The target is a DUF1878 domain-containing protein from Bacillales bacteria. The site of interest combines helical surface with neighboring loops, and the binder is a nanobody.

Target sequence: MDLIKEVTLLRYQFRLMQSMIQSDEFPFYRFVIDYEFEEEQVNALRKILIAFHDRLTREEVSIFAQNDHLFSKFKLPLDMLYSPQKPNLDEFKLYITKIFYQEFELKYLLLSLKKQCIFVNVCDYLLEQLQISNKV

Starting nanobody: QWQLVESGGGLVQAGGSLRLSCTASGFTFSDLDLGWYRQTAGNEREWVAFIFSDGIILYADSVKGRFTISRDNAKNTVYLQMNSLKPEDTAVYYCATYDYSPDSQKSYWGQGTPVTVSS

Folding the sequences together gives this model.
Amino acid sequence: MDLIKEVTLLRYQFRLMQSMIQSDEFPFYRFVIDYEFEEEQVNALRKILIAFHDRLTREEVSIFAQNDHLFSKFKLPLDMLYSPQKPNLDEFKLYITKIFYQEFELKYLLLSLKKQCIFVNVCDYLLEQLQISNKV
Amino acid sequence: QWQLVESGGGLVQAGGSLRLSCTASGFTFSDLDLGWYRQTAGNEREWVAFIFSDGIILYADSVKGRFTISRDNAKNTVYLQMNSLKPEDTAVYYCATYDYSPDSQKSYWGQGTPVTVSS
């Protein structure tokens, strides 16, 4: 077993795969790679987006991950996240601040998600509030 | 042990104001993320305003611009100033803090203080 050889081969194969990908098809994954998001950060973001989707569509809010260690790790207030009330931009910004130490503009994160068809209704809702916030 | 005690609720006419207080004991207050929830008859509790230990403040859309949350760490107290009250604000208001520990991950609640806004 030669771990260095295997890692070197995987890095080469990964670089080849990156050069074959059209970034306009996977803008969120490109964003994740470019800003070096960790898997646990992306998983936490997905849980936030699922909760926002459920709250915006007035579907039953999923709490299956209530004892999820990601929420303890990032200090996310679950009673707020899984409340039936309509979410807002300031709440989303709080969660982004708790999950990510990387510096990026929220607008471009949301656009990358939308262009990859990830929770488009949530992205549109939050993008509209960003436009209003920028005018004030 | 720990304790959250709300006060300041009562009956008020629409357009009026009330100030709610919540005193915390048995905690290191400056470390707490504290907030206000409310519950109307037959409904789930909803969060109203939250103030975090790092100074971030959140409001629900229904109260933004009318309610102001603040904290006084020297008095171990969080306040909710409620202005321009509407009949829709009628509820029992609860002070709460959240325990982020992996073994707990739950809210701790006060007993609640009723607020009635009459037309």

Numbering runs sequentially along each chain rather than following an antibody scheme. Every structure and outcome here comes from a prediction and its score, with nothing measured in the lab.

At the start, the nanobody's CDR2 covers target Met80 and Leu94, CDR3 lies along target Ser72 to Asp79, and the framework reaches target Gln85, Asn88 and Asp90. Each variant is made from the parent, the best design so far, and compared with it.

## Variant 1: position 107

Binder Ser107, in CDR3, hydrogen-bonds to target Asp79, and p.Ser107Gly removes its side chain. The edit is predicted to strengthen binding and is carried forward.

Gly107 bonds to Asp79 through its backbone, while binder Gln105 loses a bond to target Asp68. Glycine's flexibility may let the main chain approach the carboxylate.

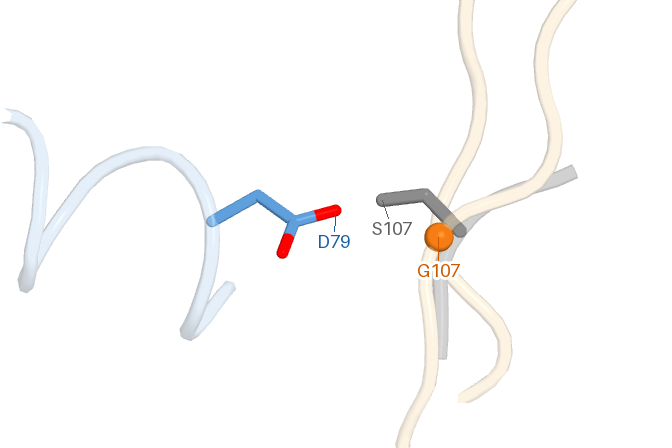
The p.Ser107Gly edit beside target Asp79, with the old side chain in gray, the new residue in orange and the target in blue. Dashes in these pictures mark polar contacts in a single prediction; the text follows the consensus of the predictions, so the two can differ.

## Variant 2: positions 98 and 104

Two CDR3 edits come together, p.Tyr98Trp and p.Ser104Gly. Tyr98 rests against target Pro77, Leu78 and Asp79, while Ser104 has no steady partner. Predicted binding is stronger, and both edits join the parent.

Trp98 packs against Pro77 and Asp79 and hydrogen-bonds to the latter, and Gly104 grazes target Ser72. Binder Tyr37 gains a bond to the Asp79 backbone, though binder Tyr100 and Gly107 lose their backbone bonds. An indole, offering a broad face and a hydrogen-bond donor, plausibly suits this spot, but the two edits share the credit.

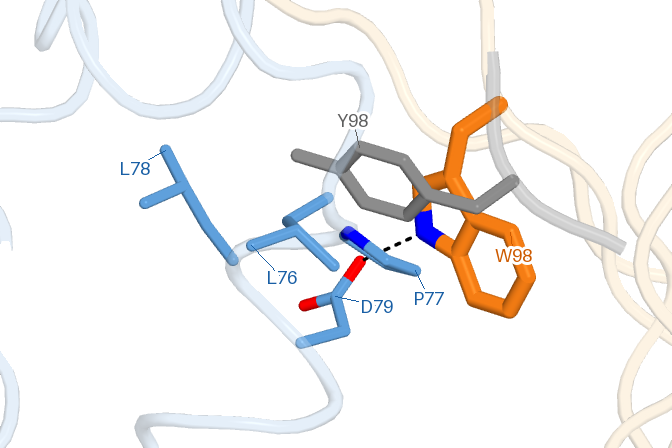
The p.Tyr98Trp edit with target Leu76, Pro77, Leu78 and Asp79.

## Variant 3: positions 33 and 56

Here p.Asp33Tyr changes a CDR1 residue that brushes target Lys75, and p.Ile56Tyr changes a CDR2 residue lying against target Leu94. The variant is far inferior by the score, so the parent stays.

No reliable binding arrangement emerges. Two bulky rings may crowd the interface, but neither can be singled out.

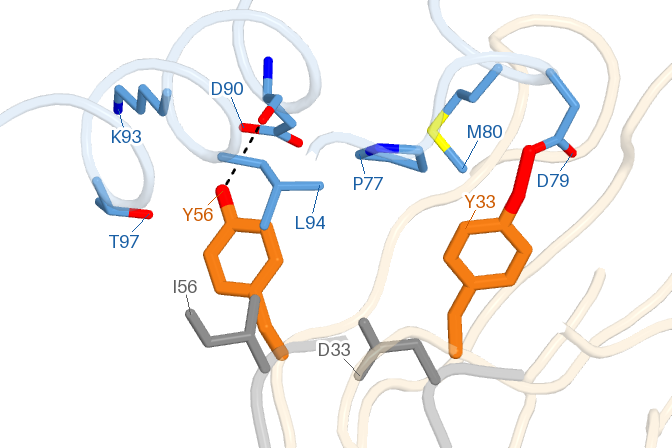
The p.Ile56Tyr and p.Asp33Tyr edits, with target residues including Pro77, Met80 and Leu94.

## Variant 4: positions 52 and 103

This variant pairs p.Phe52Tyr with p.Asp103Glu. In CDR2, Phe52 contacts target Pro77, Met80, Leu94 and Lys98; in CDR3, Asp103 just reaches target Asn67. The pair is computed to be unfavorable and is dropped.

Tyr52 bonds to the backbone of target Lys75 but leaves Pro77 and Met80, and Glu103 finds no lasting contact. Binder Tyr100 also loses target Leu76 and Pro77. Satisfying the new hydroxyl may pull the ring from its nonpolar seat.

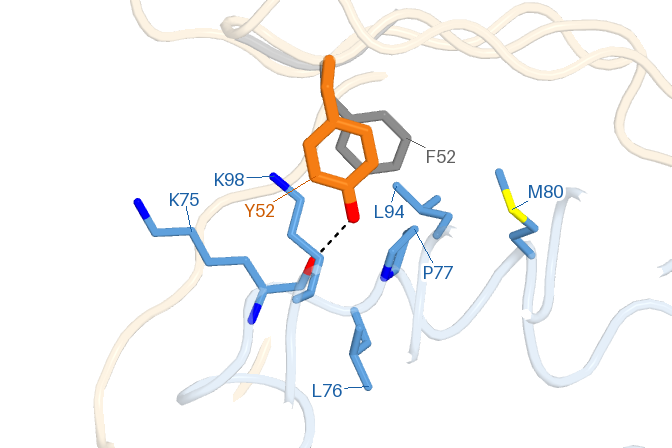
The p.Phe52Tyr edit among target Lys75, Pro77, Met80, Leu94 and Lys98.

## Variant 5: position 56

With p.Ile56Val, a CDR2 side chain touching target Leu94 loses one carbon. This is predicted to weaken binding, and Ile56 stays.

Val56 still meets Leu94, but the salt bridge from binder Asp54 to target Lys98 disappears. The cost may therefore be indirect, through a shift in CDR2.

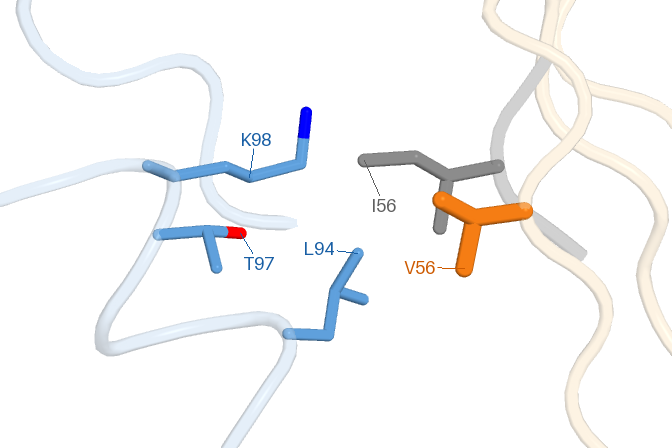
The p.Ile56Val edit near target Leu94, Thr97 and Lys98.

## Variant 6: position 98

The edit p.Trp98Phe replaces the CDR3 indole that lies against target Pro77 and bonds to target Asp79. Predicted binding is weaker, so the parent keeps tryptophan.

Phe98 only packs against Asp79. Binder Tyr37 loses its bonds to the backbone of target Asp79 and Met80, and binder Asp54 loses its salt bridge. A smaller ring with no donor seems to support this patch less well.

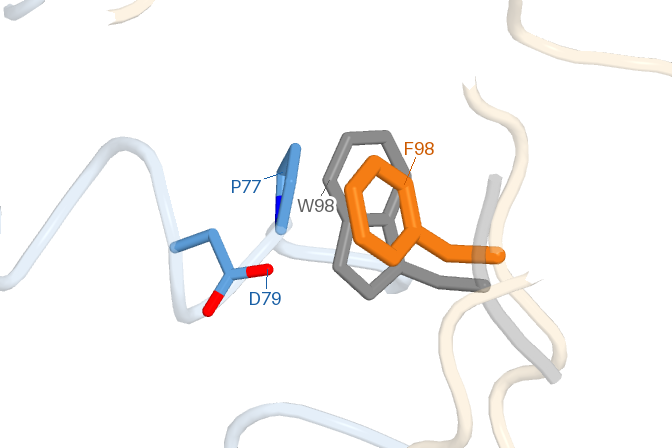
The p.Trp98Phe edit beside target Pro77 and Asp79.

## Variant 7: positions 98 and 105

Next, p.Trp98His alters the same partner of target Pro77 and Asp79, alongside p.Gln105Ser. In CDR3, Gln105 bonds to target Ser72 and the backbone of target Leu76 and Leu78. Together the edits are predicted to impair binding greatly, and neither is kept.

His98 retains the Asp79 bond and adds contact with target Met80, but Ser105 has no steady partner, and binder Tyr37 loses its bonds to the target backbone. Serine is probably too short to stand in for glutamine, although histidine may contribute to the loss.

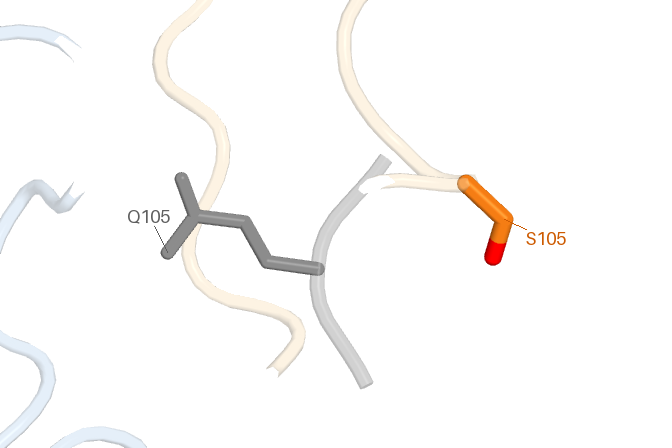
The p.Gln105Ser edit, with the old binder laid onto the new pose and no target residue close enough to draw.

## Variant 8: position 31

In CDR1, p.Asp31Glu lengthens a side chain that makes no consistent target contact. Predicted binding is essentially unchanged, and the parent stands.

Glu31 finds no partner either, which likely explains the indifference.

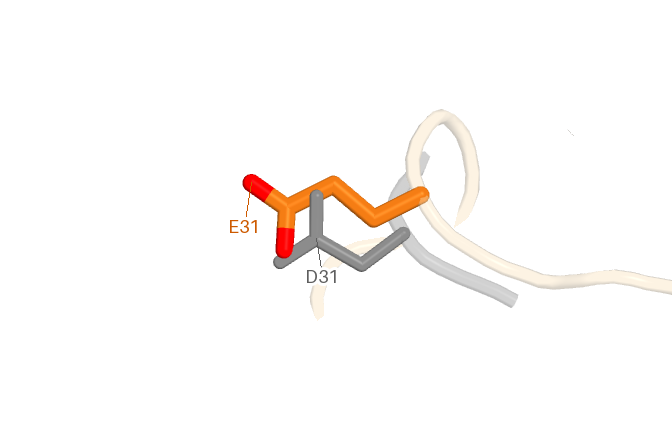
The p.Asp31Glu edit, with no target residue near enough to show.

## Variant 9: positions 58 and 59

Adjacent CDR2 residues change in p.Leu58Asp and p.Tyr59Phe. Leu58 sits against target Met80, Asp90, Glu91 and Leu94, while Tyr59 skims target Asn88. The combination is computed to be highly unfavorable and is discarded.

The nanobody can no longer be placed with confidence. A carboxylate beside two target acids and two nonpolar side chains is a plausible cause, though this variant does not isolate it.

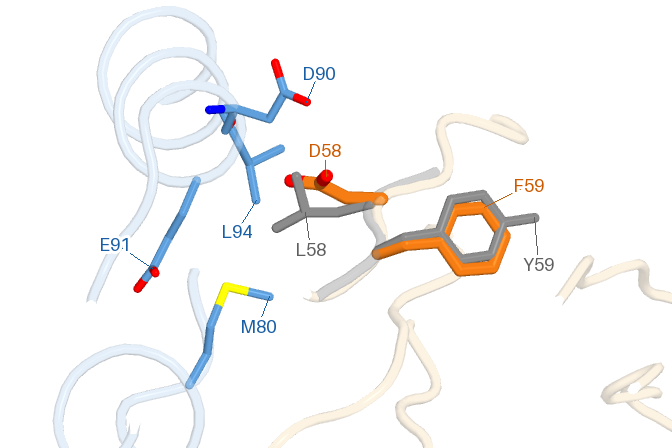
The p.Leu58Asp and p.Tyr59Phe variant laid onto the parent's pose, with target Met80, Asp90, Glu91 and Leu94.

## Variant 10: position 50

Binder Phe50, in CDR2, leans on target Met80, and p.Phe50Asp swaps its ring for an acid. Predicted binding is far weaker, so Phe50 remains.

The prediction yields no dependable pose. Aspartate probably both removes hydrophobic packing and buries a charge that methionine cannot compensate.

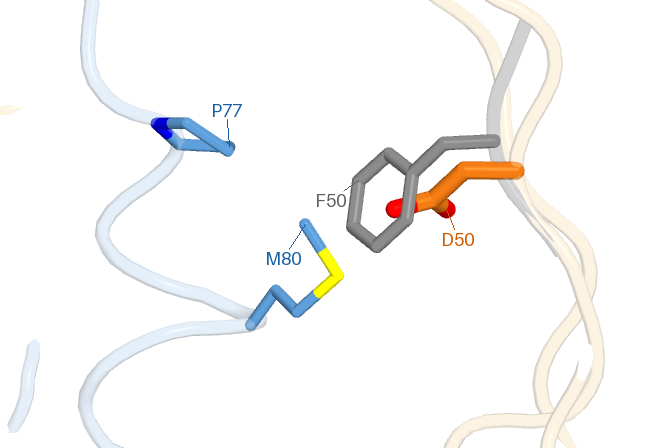
The p.Phe50Asp edit with target Pro77 and Met80.

## Variant 11: positions 34 and 56

This variant combines p.Leu34Val, at a CDR1 position without steady target contact, and p.Ile56Ser, at the CDR2 position against target Leu94. It is superior by the score and becomes the parent.

Val34 still has no partner, Ser56 lightly touches target Leu94 and Lys98, and binder Gly104 gains a backbone bond to target Ser72. Close packing at position 56 appears dispensable here, but the contacts do not reveal which edit helps.

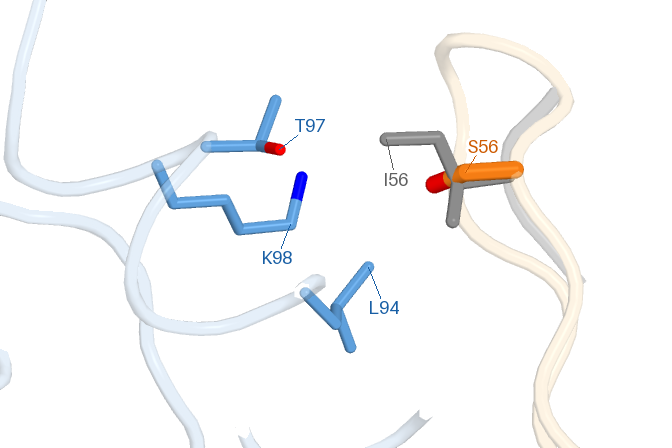
The p.Ile56Ser edit near target Leu94, Thr97 and Lys98.

## Variant 12: positions 50 and 101

Here p.Phe50Trp enlarges the CDR2 ring on target Met80, and p.Ser101Asn changes a CDR3 residue that grazes target Ser72. The pair is predicted to impair binding and is left behind.

Trp50 reaches target Pro77 as well as Met80, and the Asn101 backbone bonds to Ser72. However, binder Tyr37 and Trp47 lose their bonds to the target backbone. The larger ring may nudge the framework out of position.

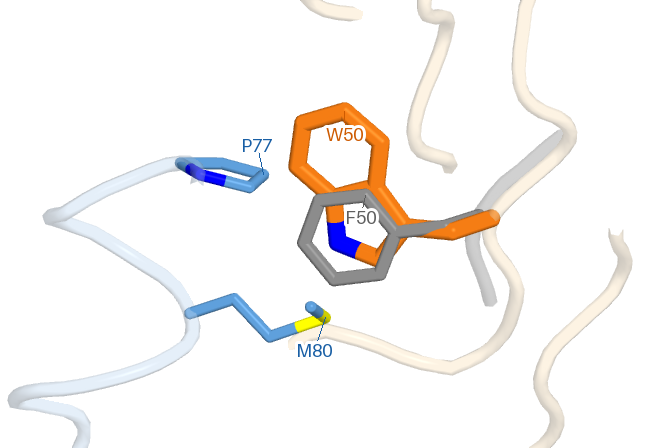
The p.Phe50Trp edit with target Pro77 and Met80.

## Variant 13: positions 98 and 102

In CDR3, p.Trp98Tyr restores the starting residue against target Pro77 and Asp79, while p.Pro102Gly replaces a proline in faint contact with target His69. Predicted binding is much weaker, and the parent is retained.

Tyr98 keeps the same partners, including the Asp79 bond, and the Gly102 backbone bonds to target Ser72. Binder Tyr37 and Trp47 each lose a bond to the target backbone. A smaller ring, a looser loop or both could be responsible.

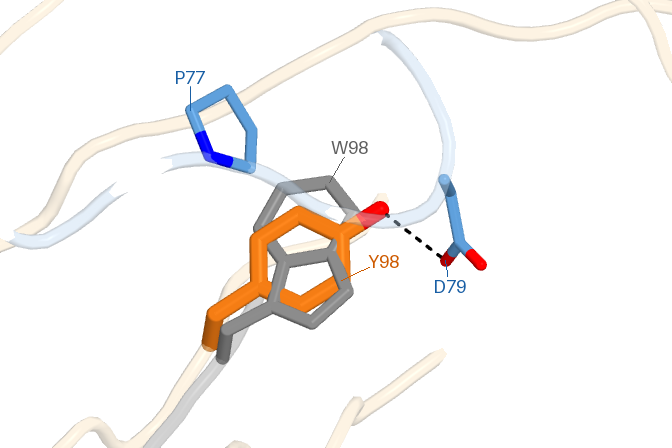
The p.Trp98Tyr edit beside target Pro77 and Asp79.

## Variant 14: position 59

The edit p.Tyr59Arg puts a positive charge where CDR2 brushes target Asn88. The result is inferior by the score, and Tyr59 stays.

Arg59 touches Asn88 just as lightly. Binder Trp47 gains a bond to target Gln85 but loses one to target Met80, and binder Phe52 leaves Met80. The local contacts do not explain this wider shift.

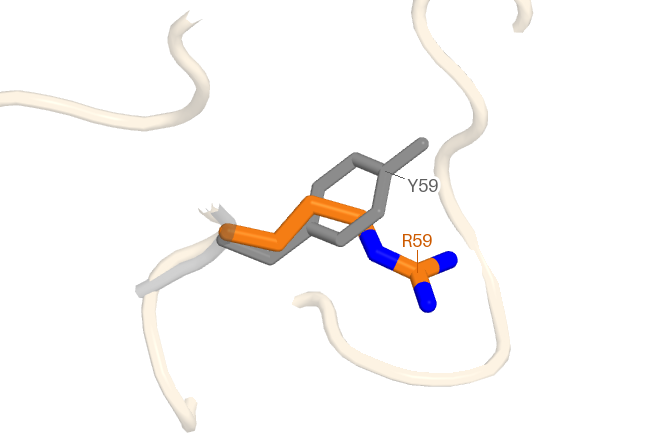
The p.Tyr59Arg edit, with no target residue within drawing range.

## Variant 15: positions 54 and 100

Two tryptophans arrive with p.Asp54Trp and p.Tyr100Trp. In CDR2, Asp54 forms a salt bridge with target Lys98; in CDR3, Tyr100 nestles against target Ser72, Lys75, Leu76 and Pro77. The edits are predicted to weaken binding sharply and are not adopted.

No trustworthy complex is predicted. Losing the charge pair, overfilling the space around position 100, or both may be to blame.

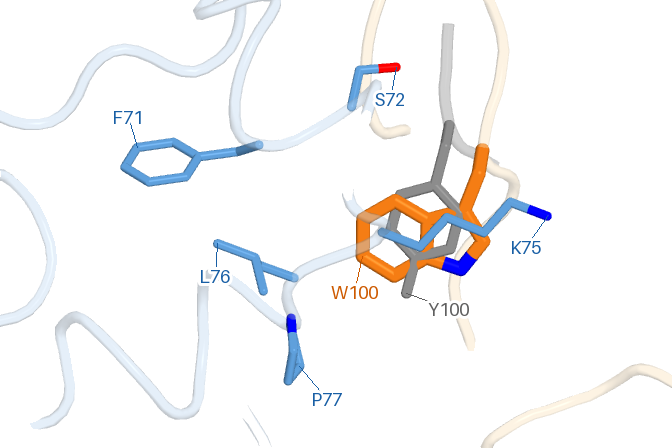
The p.Tyr100Trp edit among target Phe71, Ser72, Lys75, Leu76 and Pro77.

## Variant 16: positions 58 and 103

This time p.Leu58Ile reshapes the CDR2 residue against target Asp90 and Glu91, and p.Asp103Asn neutralizes a CDR3 residue skimming target Asn67 and His69. The variant is computed to be unfavorable, leaving the parent in place.

Ile58 adds contacts with target Met80 and Leu94, while Asn103 only brushes Asn67. Binder Trp47 loses its bond to Met80, and binder Phe52 its packing there. Isoleucine's branching may gain contacts at its neighbors' expense.

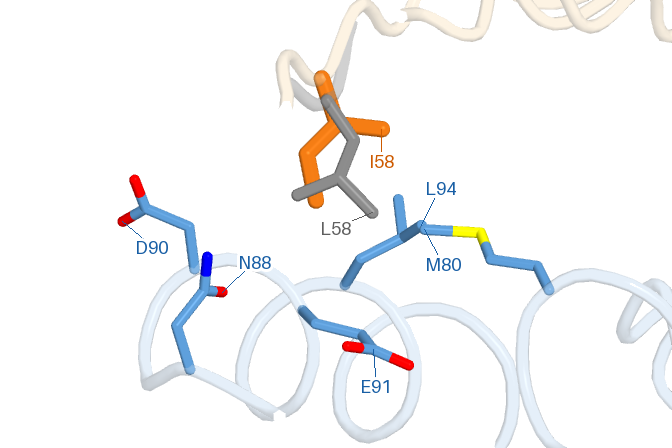
The p.Leu58Ile edit with target Met80, Asn88, Asp90, Glu91 and Leu94.

## Variant 17: position 100

With p.Tyr100Val, a small branched side chain replaces the CDR3 ring against target Ser72, Lys75, Leu76 and Pro77. By the score this variant is far inferior, so Tyr100 is kept.

Val100 touches only target Phe71 and Ser72. Binder Asp33 gains a salt bridge to Lys75, but binder Tyr37 and Trp47 lose their bonds to the target backbone. Valine likely lacks the reach to cover the target loop.

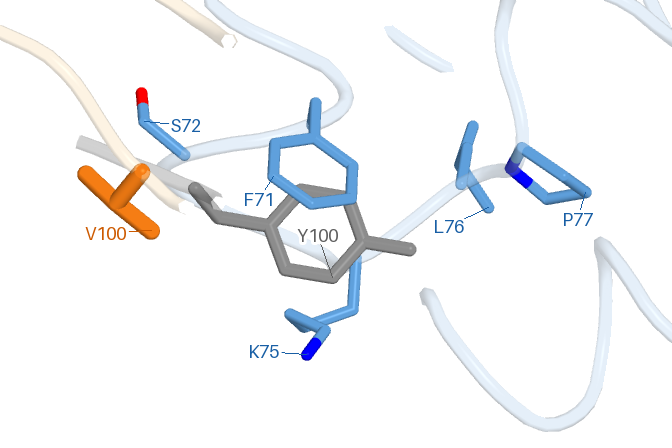
The p.Tyr100Val edit among target Phe71, Ser72, Lys75, Leu76 and Pro77.

## The resulting design

The best design is variant 11, carrying p.Leu34Val, p.Ile56Ser, p.Tyr98Trp, p.Ser104Gly and p.Ser107Gly. Its predicted binding is far stronger than the starting nanobody's, and its interface is modelled with confidence.

Final nanobody: QWQLVESGGGLVQAGGSLRLSCTASGFTFSDLDVGWYRQTAGNEREWVAFIFSDGSILYADSVKGRFTISRDNAKNTVYLQMNSLKPEDTAVYYCATWDYSPDGQKGYWGQGTPVTVSS

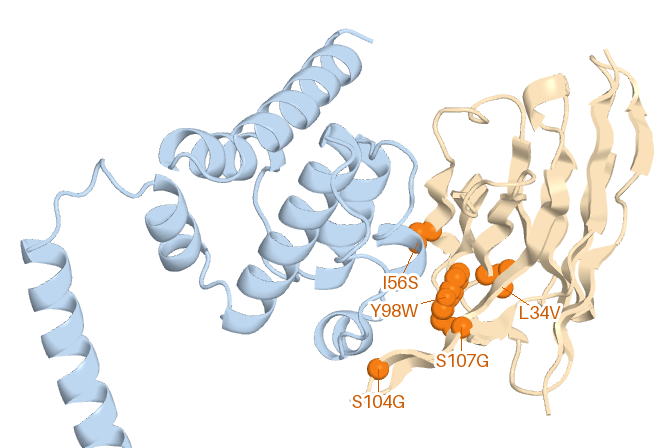
The whole final complex, with the target in pale blue, the binder in pale orange and side chains that differ from the start as orange spheres.

## What this target wants

Along target Ser72 to Asp79, the predictions favor a CDR3 with tryptophan at 98, tyrosine at 100 and a long polar side chain, glutamine, at 105. A bond to Asp79 does not appear sufficient, since variants with histidine or tyrosine at 98 keep it and still fare poorly. Glycines at 104 and 107 suit this loop.

Around target Met80 and Leu94, they favor phenylalanines at binder positions 50 and 52, with leucine at 58 and an aspartate at 54 to pair with target Lys98. Serine serves at 56, at least alongside binder Val34. The framework completes the modelled interface: Tyr37 and Trp47 bond to the target backbone, Asp61 meets target Asn88, and Lys64 pairs with target Asp90.

The predictions argue against an acid at binder position 50 or a small side chain at 100. Paired edits also suggest avoiding an acid at 58 and extra bulk in CDR2. Across the site, a new contact rarely pays in these predictions when Tyr37 or Trp47 loses its hold on the target backbone.